# An antibody Fv against a Pseudonocardiaceae carrier domain

A phenylalanine on one helix of the target sits where the VH and VL loops of this antibody meet. The target is a carrier domain-containing protein from Pseudonocardiaceae. Every structure and binding outcome here is computed, not measured.

Target: MSDNNLAAKVDLTLVDEVEEMVRNTAQLICAEQPDVPEPQSLMDLDSFSMVQILLELENTTGMQLLERFENFREGETFRDLAAFVVTLAAEDDAAAAAGEQPDTPAGAQDPARN

Starting Fv: VH: QVQLQHSGGGLEQPGGSLRISCAASGFTIRNSVMSWVRQAPGKGLQWVSTIIVRISTVHYADSVRGRFTVSRDTSKNMVYLQMNSLRVEDTALYYCVKNENNRFFWGQGTLVTVSS VL: DIQMTQSPATLSVSPGETVTLSCRASQSISRFLAWYRHKAGQAPMILVSGASSRASGAPARFSGSGYGTEFTLTITSLQSEDFAVYYCLQYLEFNLTFGQGTKVEVK

Numbering is sequential along each chain. The phenylalanine is target Phe48, initially surrounded by VH Val33 and Asn99 and VL Tyr91, Phe94 and Leu96. Each variant is built on, and compared with, the best design so far, called the incumbent.

## CDR-H1, CDR-H2 and the target's leucines

Following VH N31R/E100S, the target is predicted to be bound about as well as by the starting design. In CDR-H1, Arg31 packs against target Leu55 as the asparagine does, and its backbone gains a hydrogen bond to target Gln52. In CDR-H3, Ser100 loses the glutamate's faint contact with Gln52, and Asn101 loses its backbone bond to it. These changes may cancel, and neither replacement is kept.

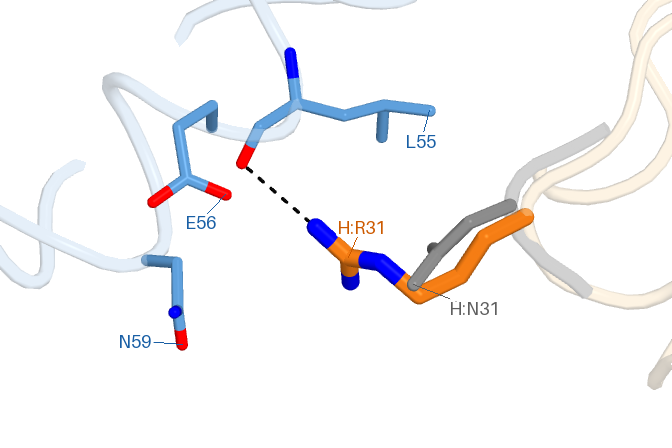
VH N31R near target Leu55, Glu56 and Asn59, with the old side chain gray, the new one orange and target residues blue. Dashes in these pictures mark polar contacts in a single prediction; the description keeps to bonds found in a majority of the models.

Next comes VH I55L, a predicted improvement on the incumbent. Both isomers rest against target Leu66 and Glu67 from CDR-H2, while VH Asn101 trades packing on target Glu32 for target Ser49. Leucine branches farther from the backbone, which may fit this surface more comfortably. This variant becomes the incumbent.

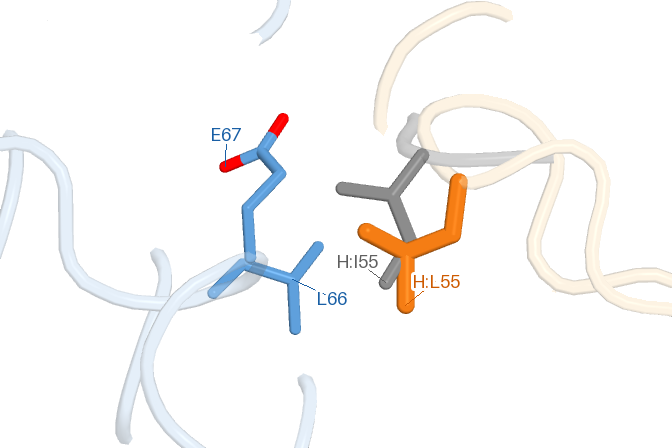
VH I55L beside target Leu66 and Glu67.

On this prediction, VH R54P with VL S53D would make binding much weaker. VH Arg54 forms salt bridges with target Glu58 and Glu67, whereas proline only packs on target Leu55 and Leu66. In CDR-L2, Asp53 lies against target Val36 instead of Gln33. The lost charge pairing is a likely cause, although adding an acid near an acidic target could also contribute.

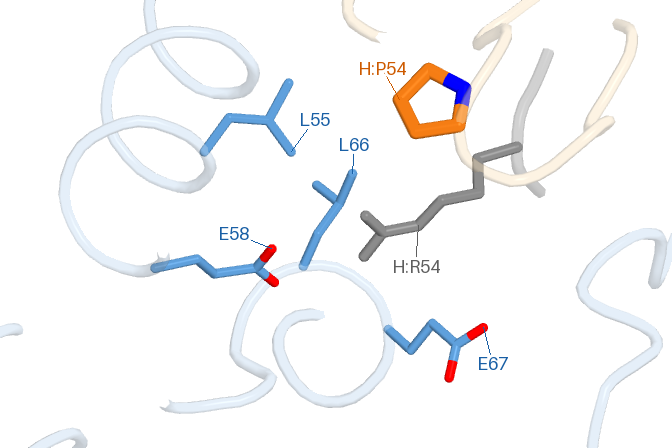
VH R54P among target Leu55, Glu58, Leu66 and Glu67.

## CDR-L2, CDR-L3 and the VH loops

Predicted binding by the VL S53N/E93Q variant trails far behind that of the incumbent. Ser53 packs on target Gln33, but asparagine merely grazes Asp35 and Val36. Position 93, in CDR-L3, stays marginal to target Ser47 and Phe48. Hydrogen bonds also disappear from VH Asn101 and VL Arg31 to the backbones of target Ile29 and Asp44, respectively. The cost may be spread across the interface, and the two replacements cannot be separated.

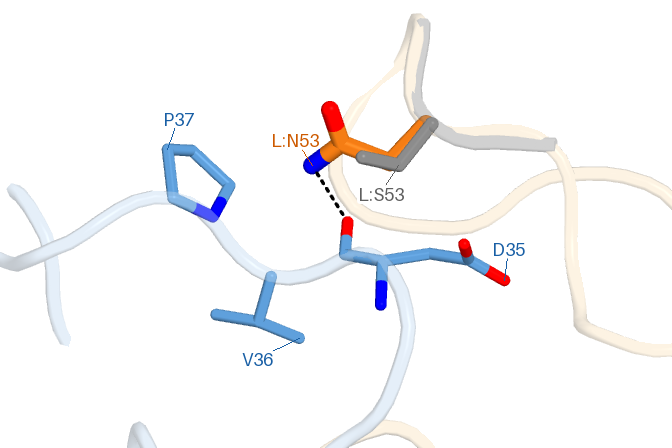
VL S53N near target Asp35, Val36 and Pro37, with the old binder overlaid on the new pose.

The computed verdict on VH L55F with VL S49V is greatly reduced binding. VH Phe55 keeps the leucine's contact with target Leu66 but loses Glu67. The pose shifts, and VH Arg54 gives up its salt bridge to Glu67. The ring may be too bulky here. Framework position VL 49 has no lasting target contact with either side chain, but could act indirectly.

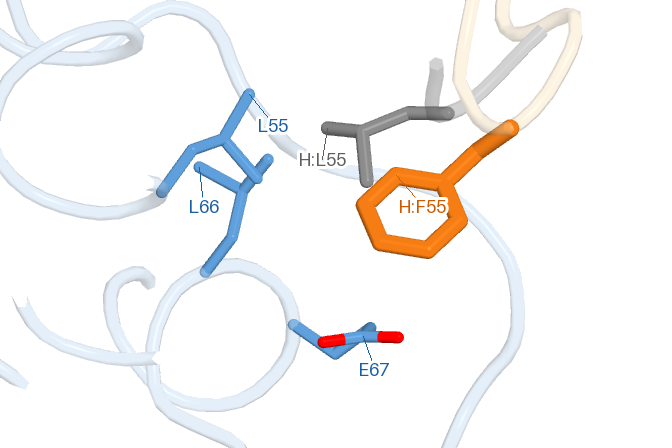
VH L55F near target Leu55, Leu66 and Glu67, with the old binder overlaid on the new pose.

VH F104N with VL L92T, when placed in the incumbent, favorably shifts predicted binding. Neither residue at position 104 in CDR-H3 stays in contact with the target. VL Thr92 preserves the leucine's hydrogen bonds to target Ser47, which use the binder's backbone. Elsewhere, VH Asn101 gains a hydrogen bond to target Gln52, and VL Arg31 loses its bond to target Asp44. These contacts do not clearly explain the gain, and both replacements carry forward together.

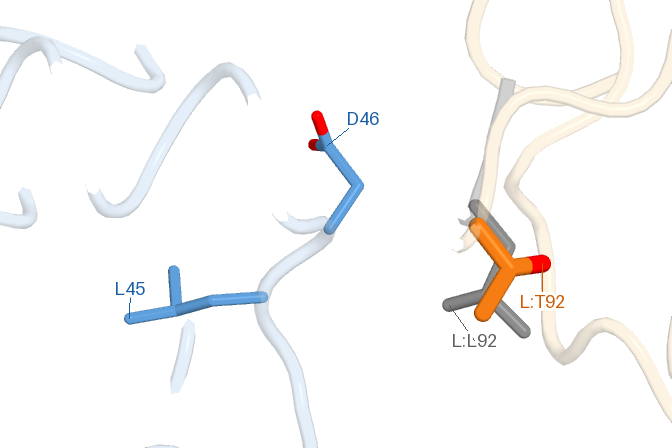
VL L92T near target Leu45 and Asp46.

Following VH R54N, the target is expected to be bound far worse than by the incumbent. The model finds no reliable placement for this variant, so its contacts cannot be read. Asparagine is short and neutral, unable to supply the arginine's salt bridges to target Glu58 and Glu67. As a lone replacement, it shows that the prediction depends heavily on Arg54.

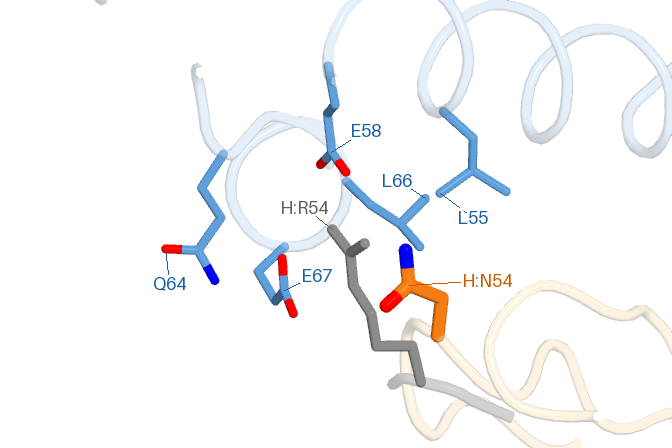
VH R54N near target Glu58, Leu66 and Glu67, with the variant overlaid on the earlier design's pose.

## The VL loops

For VL S30N, the prediction is essentially no change from the incumbent. The CDR-L1 serine has no persistent target contact, and asparagine just brushes target Met43 and Asp44. VL Arg31 regains its bond to the Asp44 backbone, and VH Asn102 packs on target Glu32. These peripheral additions apparently count for little, and the incumbent stays.

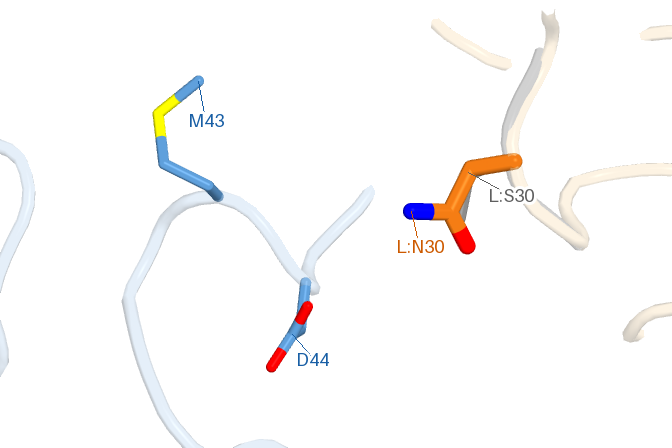
VL S30N beside target Met43 and Asp44.

On this prediction, VL S53V/Y91F would make binding far weaker. Val53 still packs on target Gln33, and Phe91 still packs on target Asp46 and Phe48, so the contacts leave the loss unexplained. Each replacement removes a hydroxyl beside a polar target residue, which might matter at either position.

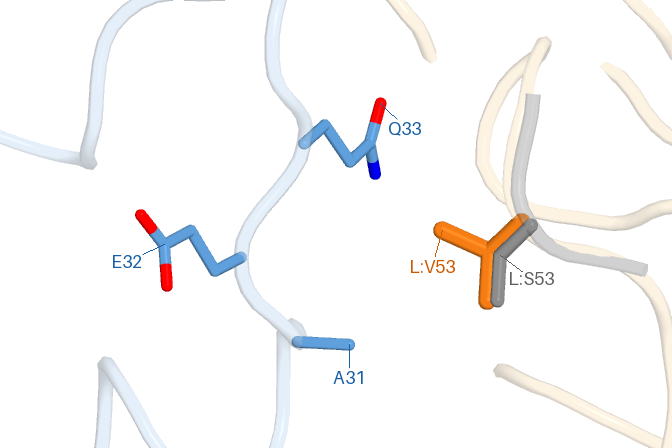
VL S53V near target Ala31, Glu32 and Gln33, with the old binder overlaid on the new pose.

Modelled binding by the VL R54G variant resembles that of the incumbent. This CDR-L2 arginine only skims target Gln33, and glycine only skims Pro34. VH Asn101 and Asn102 gain hydrogen bonds to target Gln33 and Glu32, without evident benefit. An arginine with no charged partner on the target seems dispensable, though the replacement is not adopted.

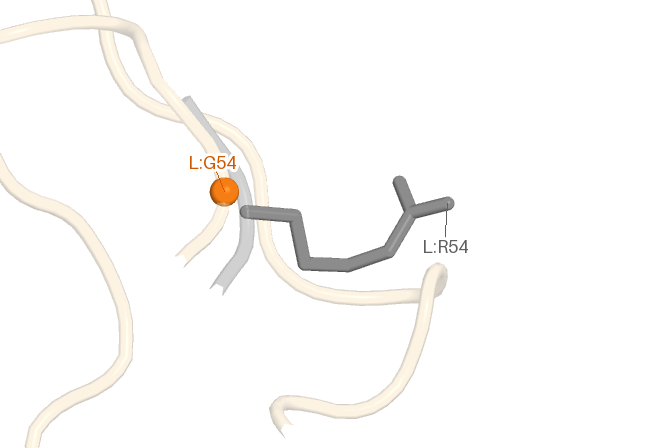
VL R54G, with no target residue close enough to be drawn.

The verdict on VL R31K/F94Y is sharply reduced predicted binding. Lys31 loses the arginine's packing on target Val36. Phe94 lies against target Ser47, Phe48 and Val51, but the Fv now adopts a different pose, with Tyr94 packing on target Leu55 and hydrogen bonding to Glu56. The added hydroxyl may suit the original, largely nonpolar patch poorly, though the lysine could share responsibility.

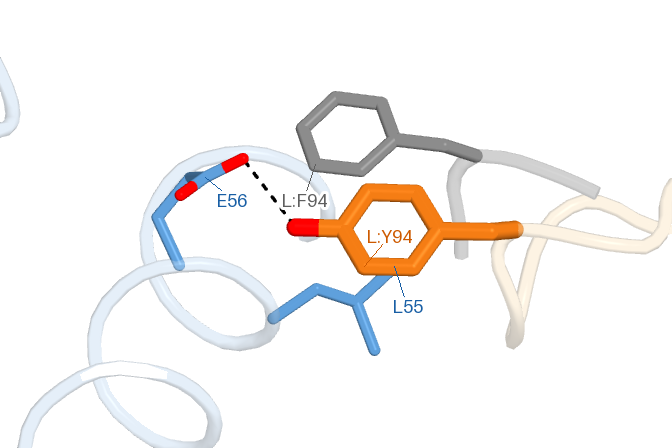
VL F94Y near target Leu55 and Glu56, with the old binder overlaid on the new pose.

## CDR-H3, CDR-H2 and CDR-L3

VH I52L/N101Y, when placed in the incumbent, leaves predicted binding about where it was. Leu52 loses the isoleucine's slight contact with target Leu66. Asn101 hydrogen bonds to target Ser49, Gln52 and the Ile29 backbone. Tyrosine gives up those bonds, keeps packing on target Phe48, Ser49 and Gln52, adds packing on Ile29 and Glu32, and hydrogen bonds to Glu32. Broader packing may offset the lost polar contacts. Neither replacement is retained.

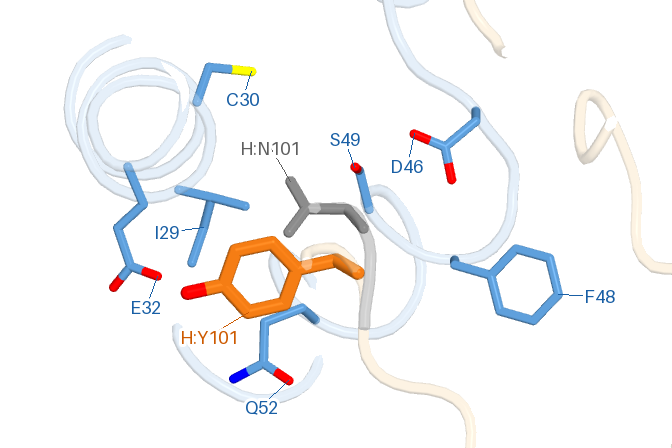
VH N101Y among target Ile29, Glu32, Phe48, Ser49 and Gln52.

Following VH I52T with VL T92I, the target is predicted to be bound much worse than by the incumbent. No dependable pose emerges. Threonine makes VH 52, near target Leu66, smaller and more polar, while isoleucine enlarges the VL residue whose backbone holds target Ser47. Either could unsettle its loop, but there are no contacts from which to judge.

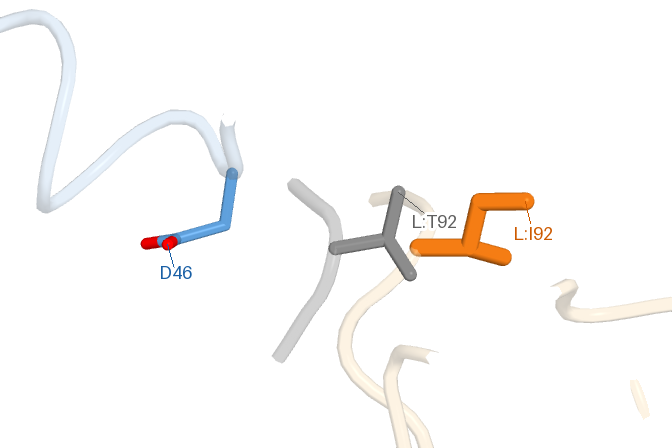
VL T92I near target Asp46, with the variant overlaid on the earlier design's pose.

Next is VH N102Y with VL S30N, a computed improvement on the incumbent. VH Asn102 hardly reaches target Glu32, whereas tyrosine packs on both Glu32 and Gln33, whose side chains offer methylene groups for a ring to rest on. VL Asn30 again brushes target Met43 and Asp44, and VL Ser53 gains a hydrogen bond to the target Pro34 backbone. Because S30N alone is neutral on the same incumbent, the tyrosine probably supplies the gain. Both replacements carry forward.

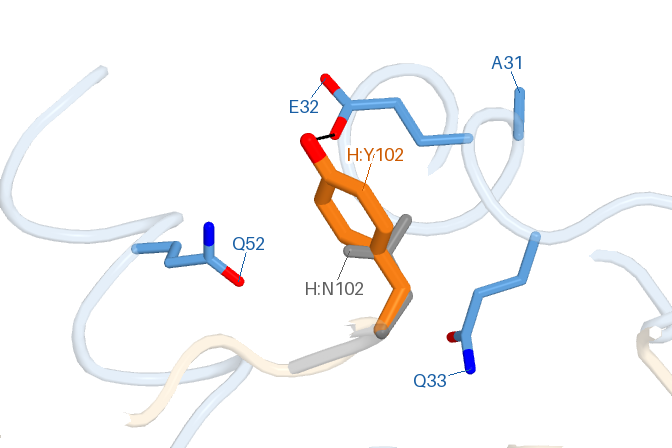
VH N102Y near target Ala31, Glu32, Gln33 and Gln52.

On this prediction, VH R54A/S56N would make binding much weaker. Alanine loses the salt bridges to target Glu58 and Glu67 and retains only glancing contact with Leu66 and Glu67. Position 56 holds no target contact before or after. VH Asn31 also leaves target Leu55, and VL Ser53 loses its bond to target Pro34. As with proline and asparagine at VH 54, the missing long, positive side chain is the likely explanation.

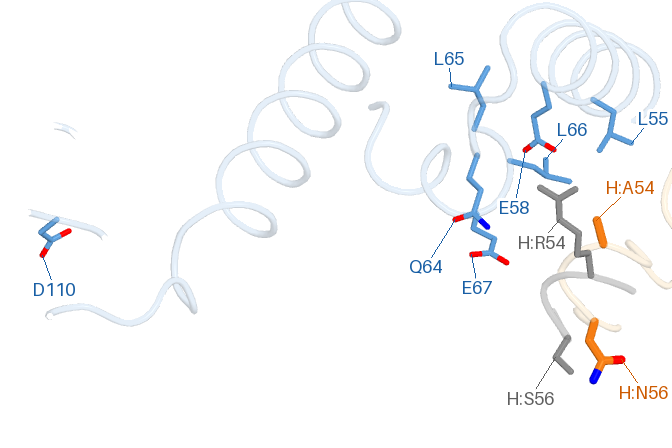
VH R54A/S56N near target Leu55, Glu58, Leu66 and Glu67.

Predicted binding by the VL Y91R/F94L variant falls well short of the incumbent's. Arg91 keeps the tyrosine's packing partners, target Asp46 and Phe48, and adds a salt bridge to Asp46 and backbone hydrogen bonds to Ser47. Leu94, however, loses target Val51. The pose shifts, and VH Arg54 loses target Leu66 and its salt bridge to Glu67. The new charge pair apparently cannot make up for disturbing the aromatic surroundings of Phe48.

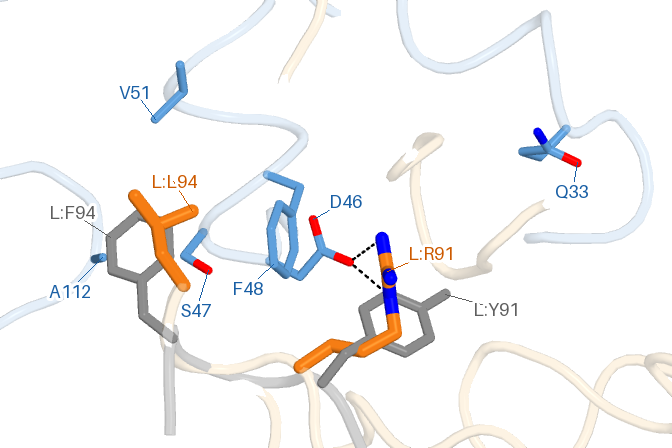
VL Y91R/F94L around target Asp46, Ser47, Phe48 and Val51.

## The whole interface

The best design carries VH I55L/N102Y/F104N and VL S30N/L92T. It is predicted to bind far better than the starting Fv, with a confidently modelled interface.

Final Fv: VH: QVQLQHSGGGLEQPGGSLRISCAASGFTIRNSVMSWVRQAPGKGLQWVSTIIVRLSTVHYADSVRGRFTVSRDTSKNMVYLQMNSLRVEDTALYYCVKNENYRNFWGQGTLVTVSS VL: DIQMTQSPATLSVSPGETVTLSCRASQSINRFLAWYRHKAGQAPMILVSGASSRASGAPARFSGSGYGTEFTLTITSLQSEDFAVYYCLQYTEFNLTFGQGTKVEVK

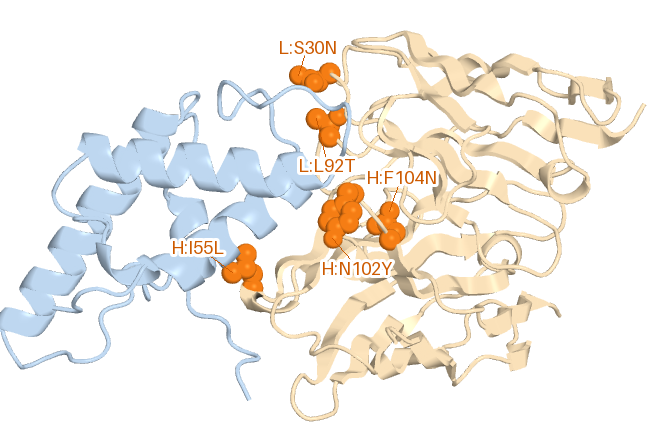
The final complex, with the target pale blue, the binder pale orange and side chains that differ from the start as orange spheres.

The predictions favor enclosing target Phe48 and Val51 in largely nonpolar side chains, including VH Val33 and VL Tyr91, Phe94 and Leu96. Beside this core, the backbone of VL 92 holds target Ser47, and threonine is accommodated there. On one flank, they favor arginine at VH 54 for target Glu58 and Glu67, with leucine at VH 55 against target Leu66. On the other, they favor tyrosine at VH 102 over target Glu32 and Gln33, and a small, polar serine at VL 53. VH 31 and 101 and VL 30 and 54 appear more tolerant.

The clearest thing to avoid is removing VH Arg54. The predictions also disfavor a bulky ring at VH 55 and changes to VL Ser53, Tyr91 or Phe94, although that evidence comes only from paired replacements. An added hydrogen bond or salt bridge appears to be of little use when it comes with a pose that gives up these contacts.